The binder covers a surface of the DUF370 domain-containing protein from Bacillota that consists of the edge of a β-strand, a largely hydrophobic sheet face beside it, and the flanking helices. It is a 94-residue minibinder that pairs its second strand with that edge and lays its third helix across the face.

Target sequence: MFLHLGENVVVPIKDIIGIFDLETTMYSADTNQFLRLAEEDGFIERITEDHPKSFIVAEVDKKAKVFLSPISSSTLSKRTKIEYDEQ

Starting binder sequence: NEDDAGRQLRLNINGTRVYLLEAPKPREQVRRIKRALGLPEDPDPEEVIVVTPEQKERLERAIEEIVRELEAAGDPSSRPVILAAELLLLLLRQ

Co-folded model of the target and the binder:
């Protein structure tokens, strides 16, 4: 099962580590420094230029990625739970 | 199926919502987080846990230990778990 993170980006749910609400965390200087350092190290994948609503930490092709998604963390969490219940 | 229970841990840390998946890769780390929070192994999947100040202190210590252990092991496949743990520490220290 895959989770759609926006645009053409999908990630296998088994490879997702965590989903973080970005809307409240974007007002922190420490959060902005985390994003700058992660981007310098090549971990960040920005899905859209619009204001992102969530961070998704995952492993894609054996590499760590942090996706910045325009979809809210609560929506992504609900979609993940739906896949779990359909087994 | 053992994967049906506790697949997702739902936390509120300092007003920020976090969803930790218990998929195979982070399973042990999420168990240690539950223990630090004083939760059962299979908490109510509908419950969002609002982390109290006491729980924050225990959780921060547990995550610091997790990061130290993963870094000492030197396994490149741990990198995504280390990144998530570091983000959790950032939220706990706000």
């Amino acid at each position: 099962m895959f989770l759609h993170l926006g645009e053409n980006v999908v990630v296998p749910i088994k490879d997702i580590i965590g989903i973080f609400d970005l809307e409240t965390t974007m007002y922190s200087a420490d959060t902005n420094q985390f994003l700058r350092l992660a981007e310098e190290d090549g971990f960040i994948e920005r899905i859209t230029e619009d204001h992102p609503k969530s961070f998704i930490v995952a492993e894609v092709d054996k590499k760590a990625k942090v996706f910045l998604s325009p979809i809210s963390s609560s929506t992504l969490s609900k979609r993940t739970k739906i896949e779990y219940d359909e087994q | 199926n053992e994967d049906d229970a506790g697949r997702q841990l739902r936390l509120n840390i300092n007003g920020t919502r976090v969803y930790l998946l218990e998929a195979p890769k982070p399973r042990e780390q999420v168990r240690r987080i539950k223990r630090a929070l004083g939760l059962p192994e299979d908490p109510d999947p509908e419950e969002v846990i609002v982390v109290t100040p006491e729980q924050k202190e225990r959780l921060e210590r547990a995550i610091e230990e997790i990061v130290r252990e993963l870094e000492a092991a030197g396994d490149p496949s741990s990198r995504p778990v280390i990144l998530a743990a570091e983000l959790l520490l950032l939220l706990l220290r706000q």

All structures and binding outcomes described here are computed predictions, not measurements. Each round makes substitutions in the template, meaning the best design so far, and is judged against it.

Relative to the starting template, R10S/L20S greatly weakens the predicted association with the target. Both original side chains lie at the margin of the interface, binder Arg10 on the first strand near target Ser77 and Lys81, and binder Leu20 on the second near target Ile17 and Gly18. The variant cannot be placed reliably on the target, so its contacts are unknown. Losing the leucine may destabilize the pairing strand, but the two effects are not separated. Neither substitution is kept.

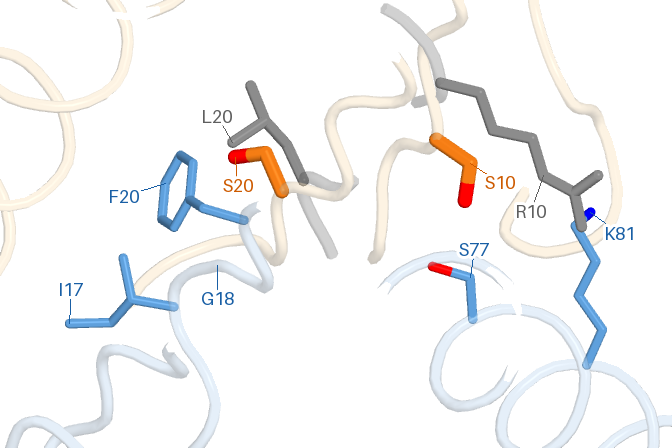
R10S/L20S is shown with old side chains in gray, new ones in orange, and target Ile17, Gly18, Phe20, Ser77 and Lys81 in blue. Only one of the repeated predictions is pictured each time, with dashes for its possible hydrogen bonds; the description keeps to bonds found in a majority of the models.

The second round introduces R10P/P80A, and predicted affinity improves. Binder Pro10 makes no lasting contact with the target, while Ala80, in the third helix, rests against target Glu59 and Ala64 as the proline did. Binder Lys25 gains a salt bridge to target Asp15, though it also nears the like charge of target Lys14. Alanine may give a more regular helix, but neither change can be credited alone. Both enter the template.

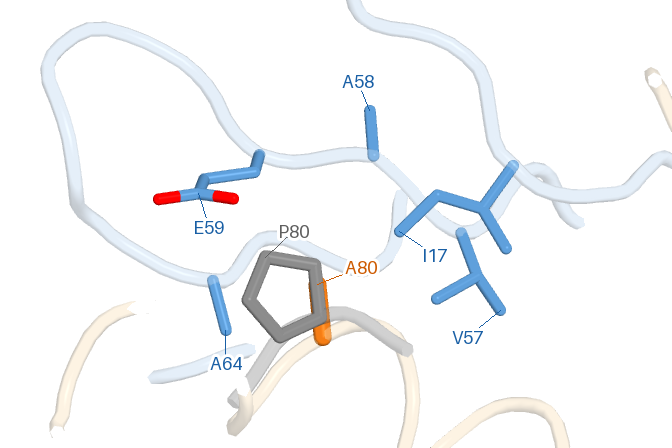
P80A is shown beside target Ile17, Val57, Glu59 and Ala64.

The modeled complex suggests that A23N tightens binding. In the loop after the binder's second strand, Ala23 only grazes target Lys14, whereas Asn23 lies against it and hydrogen-bonds to the backbone of target Ile13 and Ile16. Binder Lys25 also leaves target Lys14 and Asp15 for a salt bridge with Glu59. The short amide probably anchors the loop by satisfying exposed main-chain groups, and A23N is carried forward.

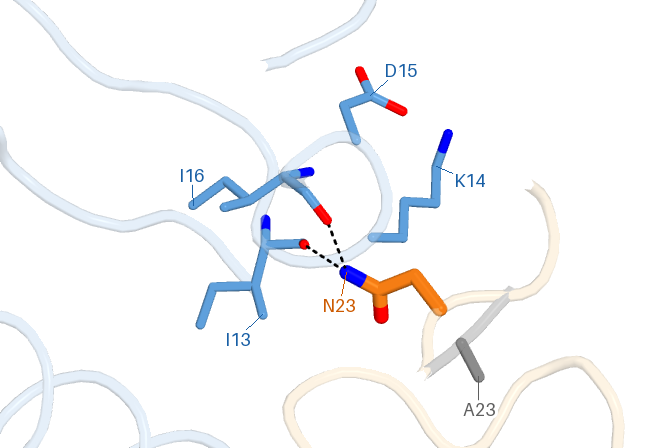
A23N is shown with target Ile13, Lys14, Asp15 and Ile16.

If the binder acquires A84G, the complex is expected to be about as stable as before. Ala84, in the binder's third helix, sits against target Val57, while glycine only skims Val57 and Phe20. The methyl group appears to contribute little, and the template retains alanine.

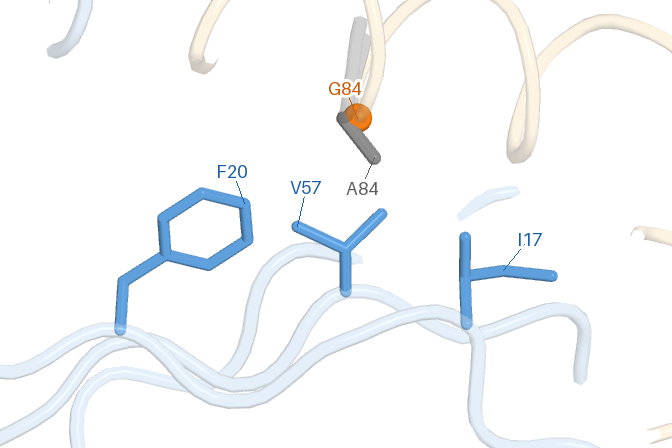
A84G is shown opposite target Ile17, Phe20 and Val57.

The L21F variant is predicted to bind about as well as the template. Leu21, on the binder's second strand, contacts target Ile16 and Ile19 and shares a main-chain hydrogen bond with Ile17. Phenylalanine preserves these interactions and adds packing against target Ile17 and Thr80. The site seems to accept a larger hydrophobic group without rewarding it, and leucine stays.

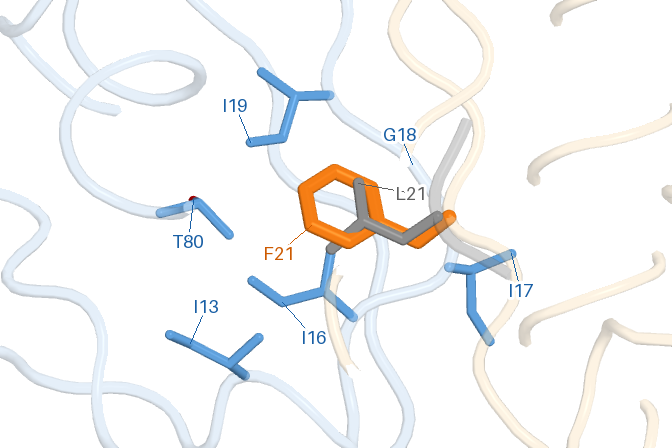
L21F is shown among target Ile16, Ile17, Ile19 and Thr80.

Compared with the template, N23A/E86K weakens the modeled association. Binder Ala23 still touches target Lys14 but loses the hydrogen bonds to the backbone of Ile13 and Ile16. Position 86, in the binder's third helix, only brushes target Phe34 with either charge. Since this round reverses the favorable A23N, the missing amide is the likelier cause, although a cost from Lys86 cannot be excluded. The pair is dropped.

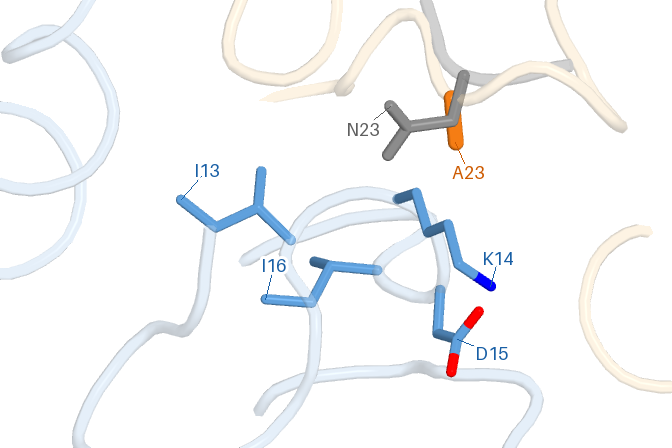
N23A is shown beside target Ile13, Lys14 and Ile16.

With S77L/L90R, computed affinity is essentially maintained. In the third helix, binder Ser77 scarcely reaches target Glu59, and leucine instead meets target Lys62. Farther along, binder Arg90 keeps the leucine's packing against target Asp30 and Phe34 and adds hydrogen bonds to Gln33 and the Asp30 backbone. Such bonds may do little more than replace those made with water. The template is unchanged.

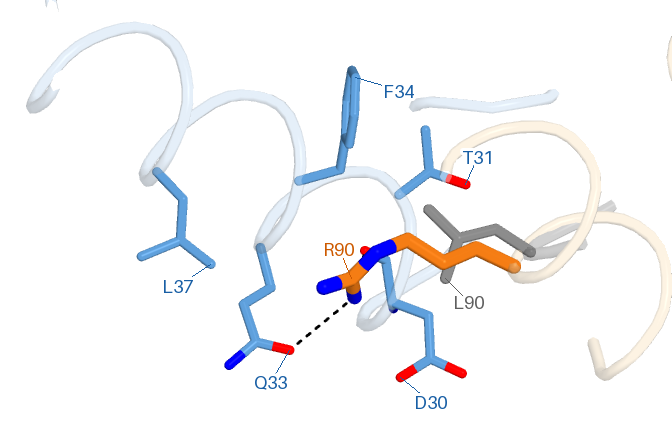
L90R is shown with target Asp30, Thr31, Gln33 and Phe34.

The model indicates that G6N/N23L loosens binding severely. Binder Asn6 settles against target Tyr84, which the original loop glycine hardly reaches. Binder Leu23 contacts target Ile13 and Lys14 but cannot reproduce the asparagine's hydrogen bonds. Because leucine and asparagine are similar in size, the result suggests that polarity matters here more than bulk, though G6N may share the blame. Neither is retained.

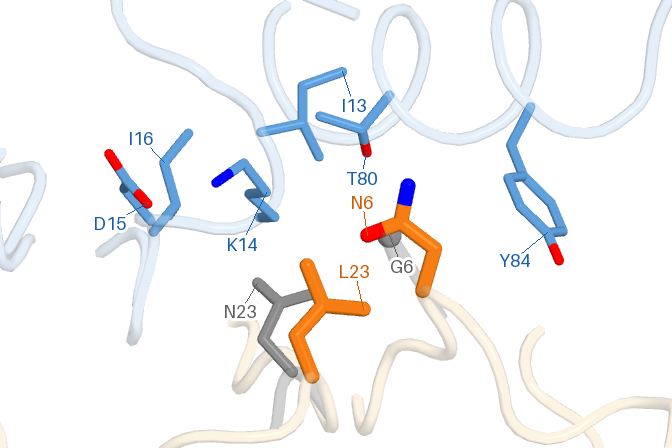
G6N/N23L is shown with target Ile13, Lys14, Ile16, Thr80 and Tyr84.

A binder carrying D4A is expected to form about as stable a complex as the template does. Its loop residue Asp4 makes only glancing contact with target Tyr84, and alanine lies against the ring. The carboxylate seems dispensable, but removing it brings no clear advantage, so Asp4 remains.

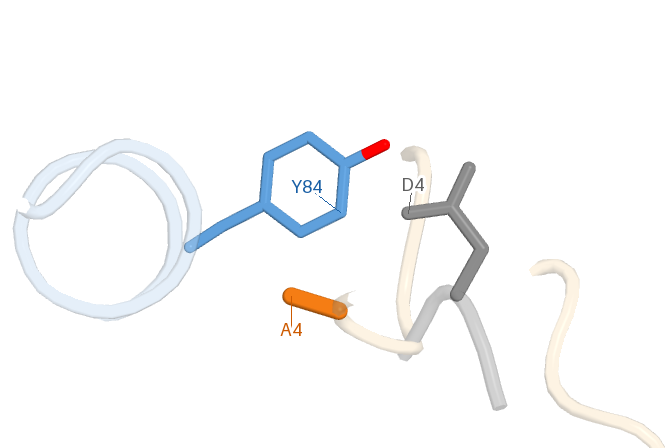
D4A is shown next to target Tyr84.

The L21E variant is a poorer predicted binder than the template. Glutamate keeps the main-chain bond to target Ile17 and touches Ile16 and Ile17, but gives up the leucine's contact with target Ile19. Binder Gln8 also loses its hydrogen bond to the backbone of target Ser77. Given that phenylalanine is tolerated, the penalty probably comes from placing a charge among hydrophobic side chains. Leucine is kept.

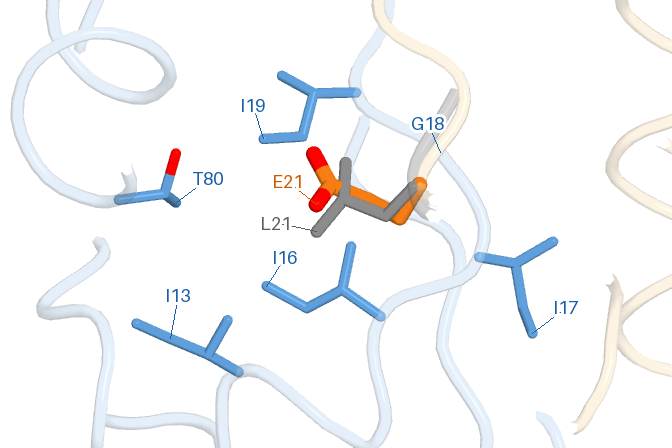
L21E is shown among target Ile16, Ile17, Ile19 and Thr80.

Against the template, Y19E weakens the predicted association. Tyr19, on the binder's second strand, pairs through its backbone with target Ile19 and spreads its ring over Ile19, Ser73, Ser74 and Ser77. Glutamate retains the pairing and hydrogen-bonds to target Ser77, but its packing shrinks to that serine. A new polar bond apparently cannot replace the broad aromatic surface, and the substitution is discarded.

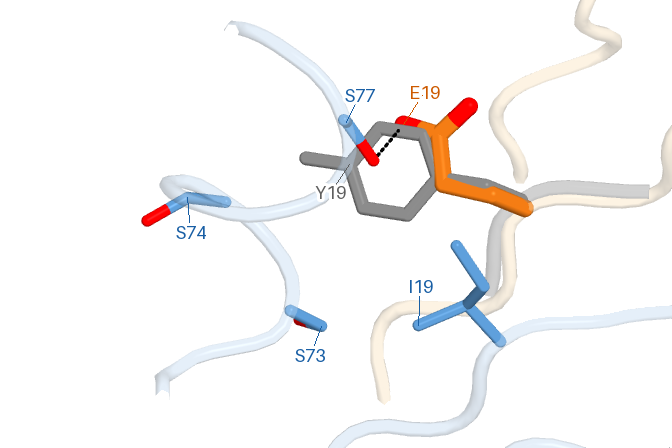
Y19E is shown against target Ile19, Ser73, Ser74 and Ser77.

The next round introduces R17P/N23L, and predicted affinity falls sharply. On the second strand, binder Pro17 retains the arginine's main-chain hydrogen bond with target Asp21 and adds packing there. Binder Leu23 lies along target Lys14 through Ile17, again without the amide's hydrogen bonds. The recurrence of N23L in a large loss implicates it, although proline may also strain the strand. The template stands.

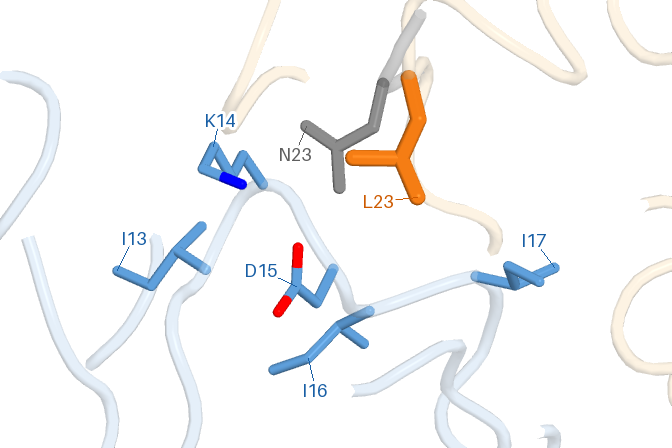
N23L is shown beside target Ile13, Lys14, Asp15, Ile16 and Ile17.

In the modeled complex, V18Y loosens binding. Both valine and tyrosine at this position on the binder's second strand rest on target Phe20. Elsewhere, binder Leu90, Leu91 and Gln94 gain contacts with target Thr31, Thr25 and Ser28, respectively, while binder Ala5 parts from target Lys14. These shifts do not readily explain the loss, though the ring may be too bulky for the site. Valine stays.

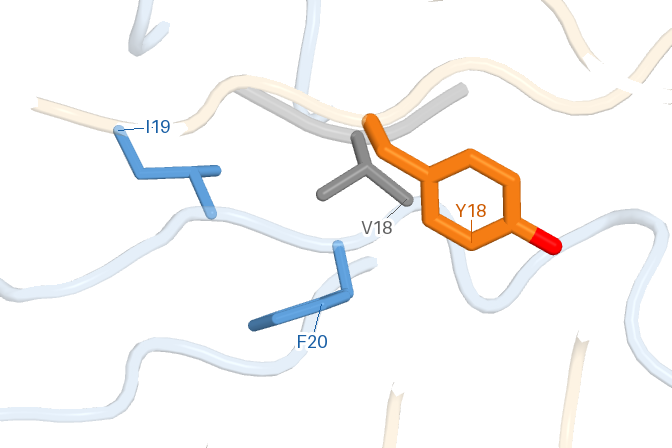
V18Y is shown with target Ile19 and Phe20.

Should the binder acquire V18I/E86I, the predicted stability of the complex stays about the same. Binder Ile18 meets target Phe20 as valine does, consistent with a site suited to compact, β-branched side chains. Binder Ile86 makes fuller contact with target Phe34 than glutamate does, but the pair yields no net benefit and is not adopted.

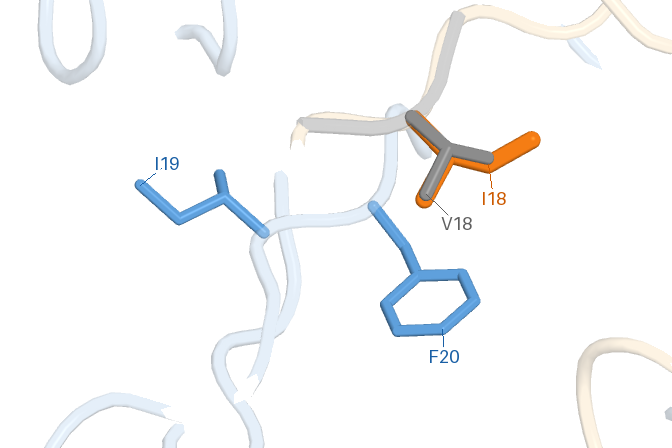
V18I is shown with target Ile19 and Phe20.

The S77K variant is computed to be about as good a binder as the template. Binder Ser77 has only marginal contact with target Glu59, and lysine brings its positive charge close to target Lys62. Solvent may screen the repulsion, or new packing by binder Leu90 and Leu91 may offset it. Serine is retained.

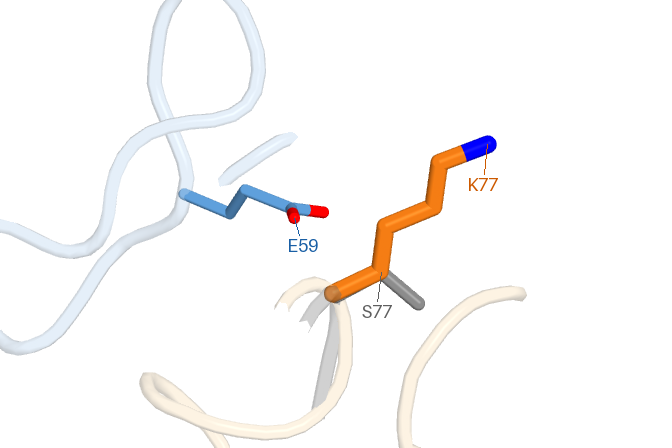
S77K is shown near target Glu59.

Relative to the template, D4F leaves the modeled association essentially unaltered. The binder's phenylalanine leans on target Tyr84, which aspartate only brushes. As with alanine, closer contact from this loop position seems to add little, and the substitution is set aside.

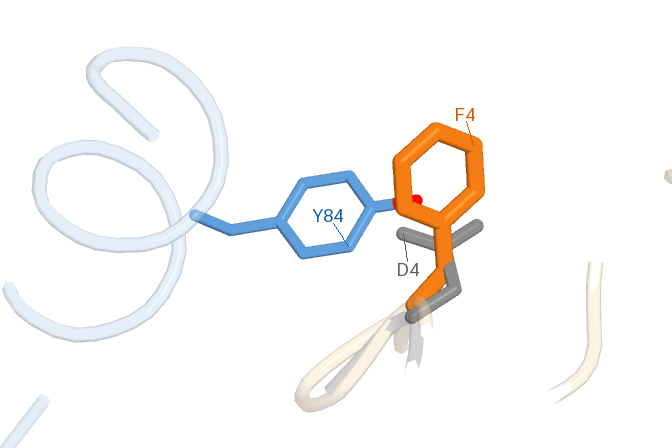
D4F is shown next to target Tyr84.

With Q8H/N23M, predicted affinity worsens greatly. Gln8, on the binder's first strand, hydrogen-bonds to both the side chain and the backbone of target Ser77. Histidine keeps the former bond and exchanges the latter for one to target Thr80. Binder Met23 touches target Lys14 but makes no hydrogen bonds to Ile13 or Ile16. The loss agrees with every other removal of Asn23, although the share due to His8 is unresolved. Neither change is kept.

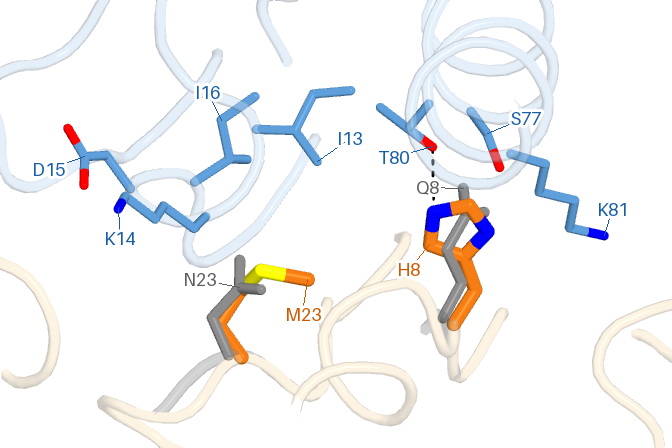
Q8H/N23M is shown with target Ile13, Lys14, Ile16, Ser77, Thr80 and Lys81.

The modeled complex suggests that L87Y tightens binding. From the binder's third helix, Leu87 projects into an aromatic cluster formed by target Phe20, Phe34 and Phe55. Tyrosine keeps these partners and extends to target Thr31, which it both touches and hydrogen-bonds. A ring with a polar tip plausibly suits this hydrophobic site with a hydroxyl at its rim, even though binder Leu88 and Leu91 lose their packing against target Phe20. L87Y joins the template.

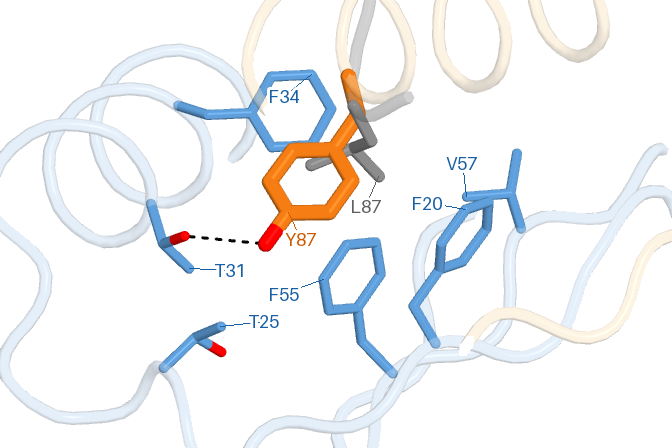
L87Y is shown among target Phe20, Thr31, Phe34 and Phe55.

If the new template acquires S77F/L90M, the complex is expected to remain about as stable. Binder Phe77 lies against target Ile17 and Glu59, where serine makes little contact. Binder Met90 keeps the leucine's contact with target Asp30 but trades Phe34 for Thr31. Both helix positions again appear permissive, and the pair is not carried forward.

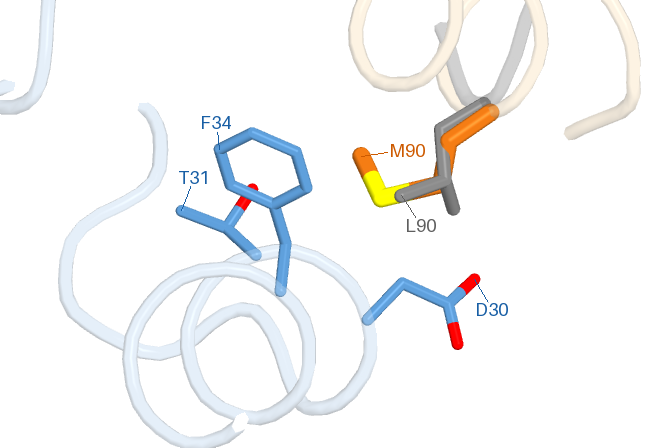
L90M is shown with target Asp30, Thr31 and Phe34.

The best design overall carries R10P/A23N/P80A/L87Y. It is predicted to bind far better than the starting design, and its interface is modeled with confidence.

Its sequence is: NEDDAGRQLPLNINGTRVYLLENPKPREQVRRIKRALGLPEDPDPEEVIVVTPEQKERLERAIEEIVRELEAAGDPSSRAVILAAEYLLLLLRQ

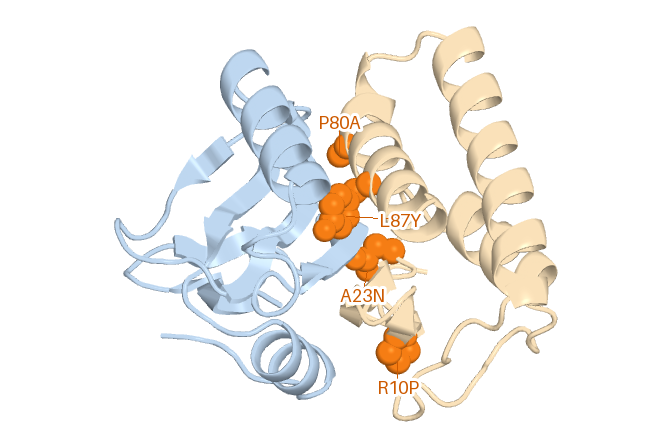
The whole final complex is shown with the target in pale blue, the binder in pale orange, and side chains that differ from the start as orange spheres.

The predictions favor a binder whose second strand pairs, through the backbone at positions 17, 19 and 21, with target Asp21, Ile19 and Ile17. On that strand they favor a compact branched residue at 18, tyrosine at 19, and a hydrophobic residue such as leucine or phenylalanine at 21. The most consistent preference is for asparagine at binder position 23, where its amide reaches the backbone of target Ile13 and Ile16. On the binder's third helix, tyrosine at 87 suits the target's phenylalanine cluster and neighboring Thr31, while alanine at 80 is supported only in combination with proline at 10.

Binder positions 4, 77 and 90 accept varied side chains, but their added contacts bring no predicted gain in the variants examined. The models disfavor glutamate at 19 or 21, tyrosine at 18, serines at 10 and 20 together, and every tested variant that replaces the amide at 23 with a nonpolar side chain.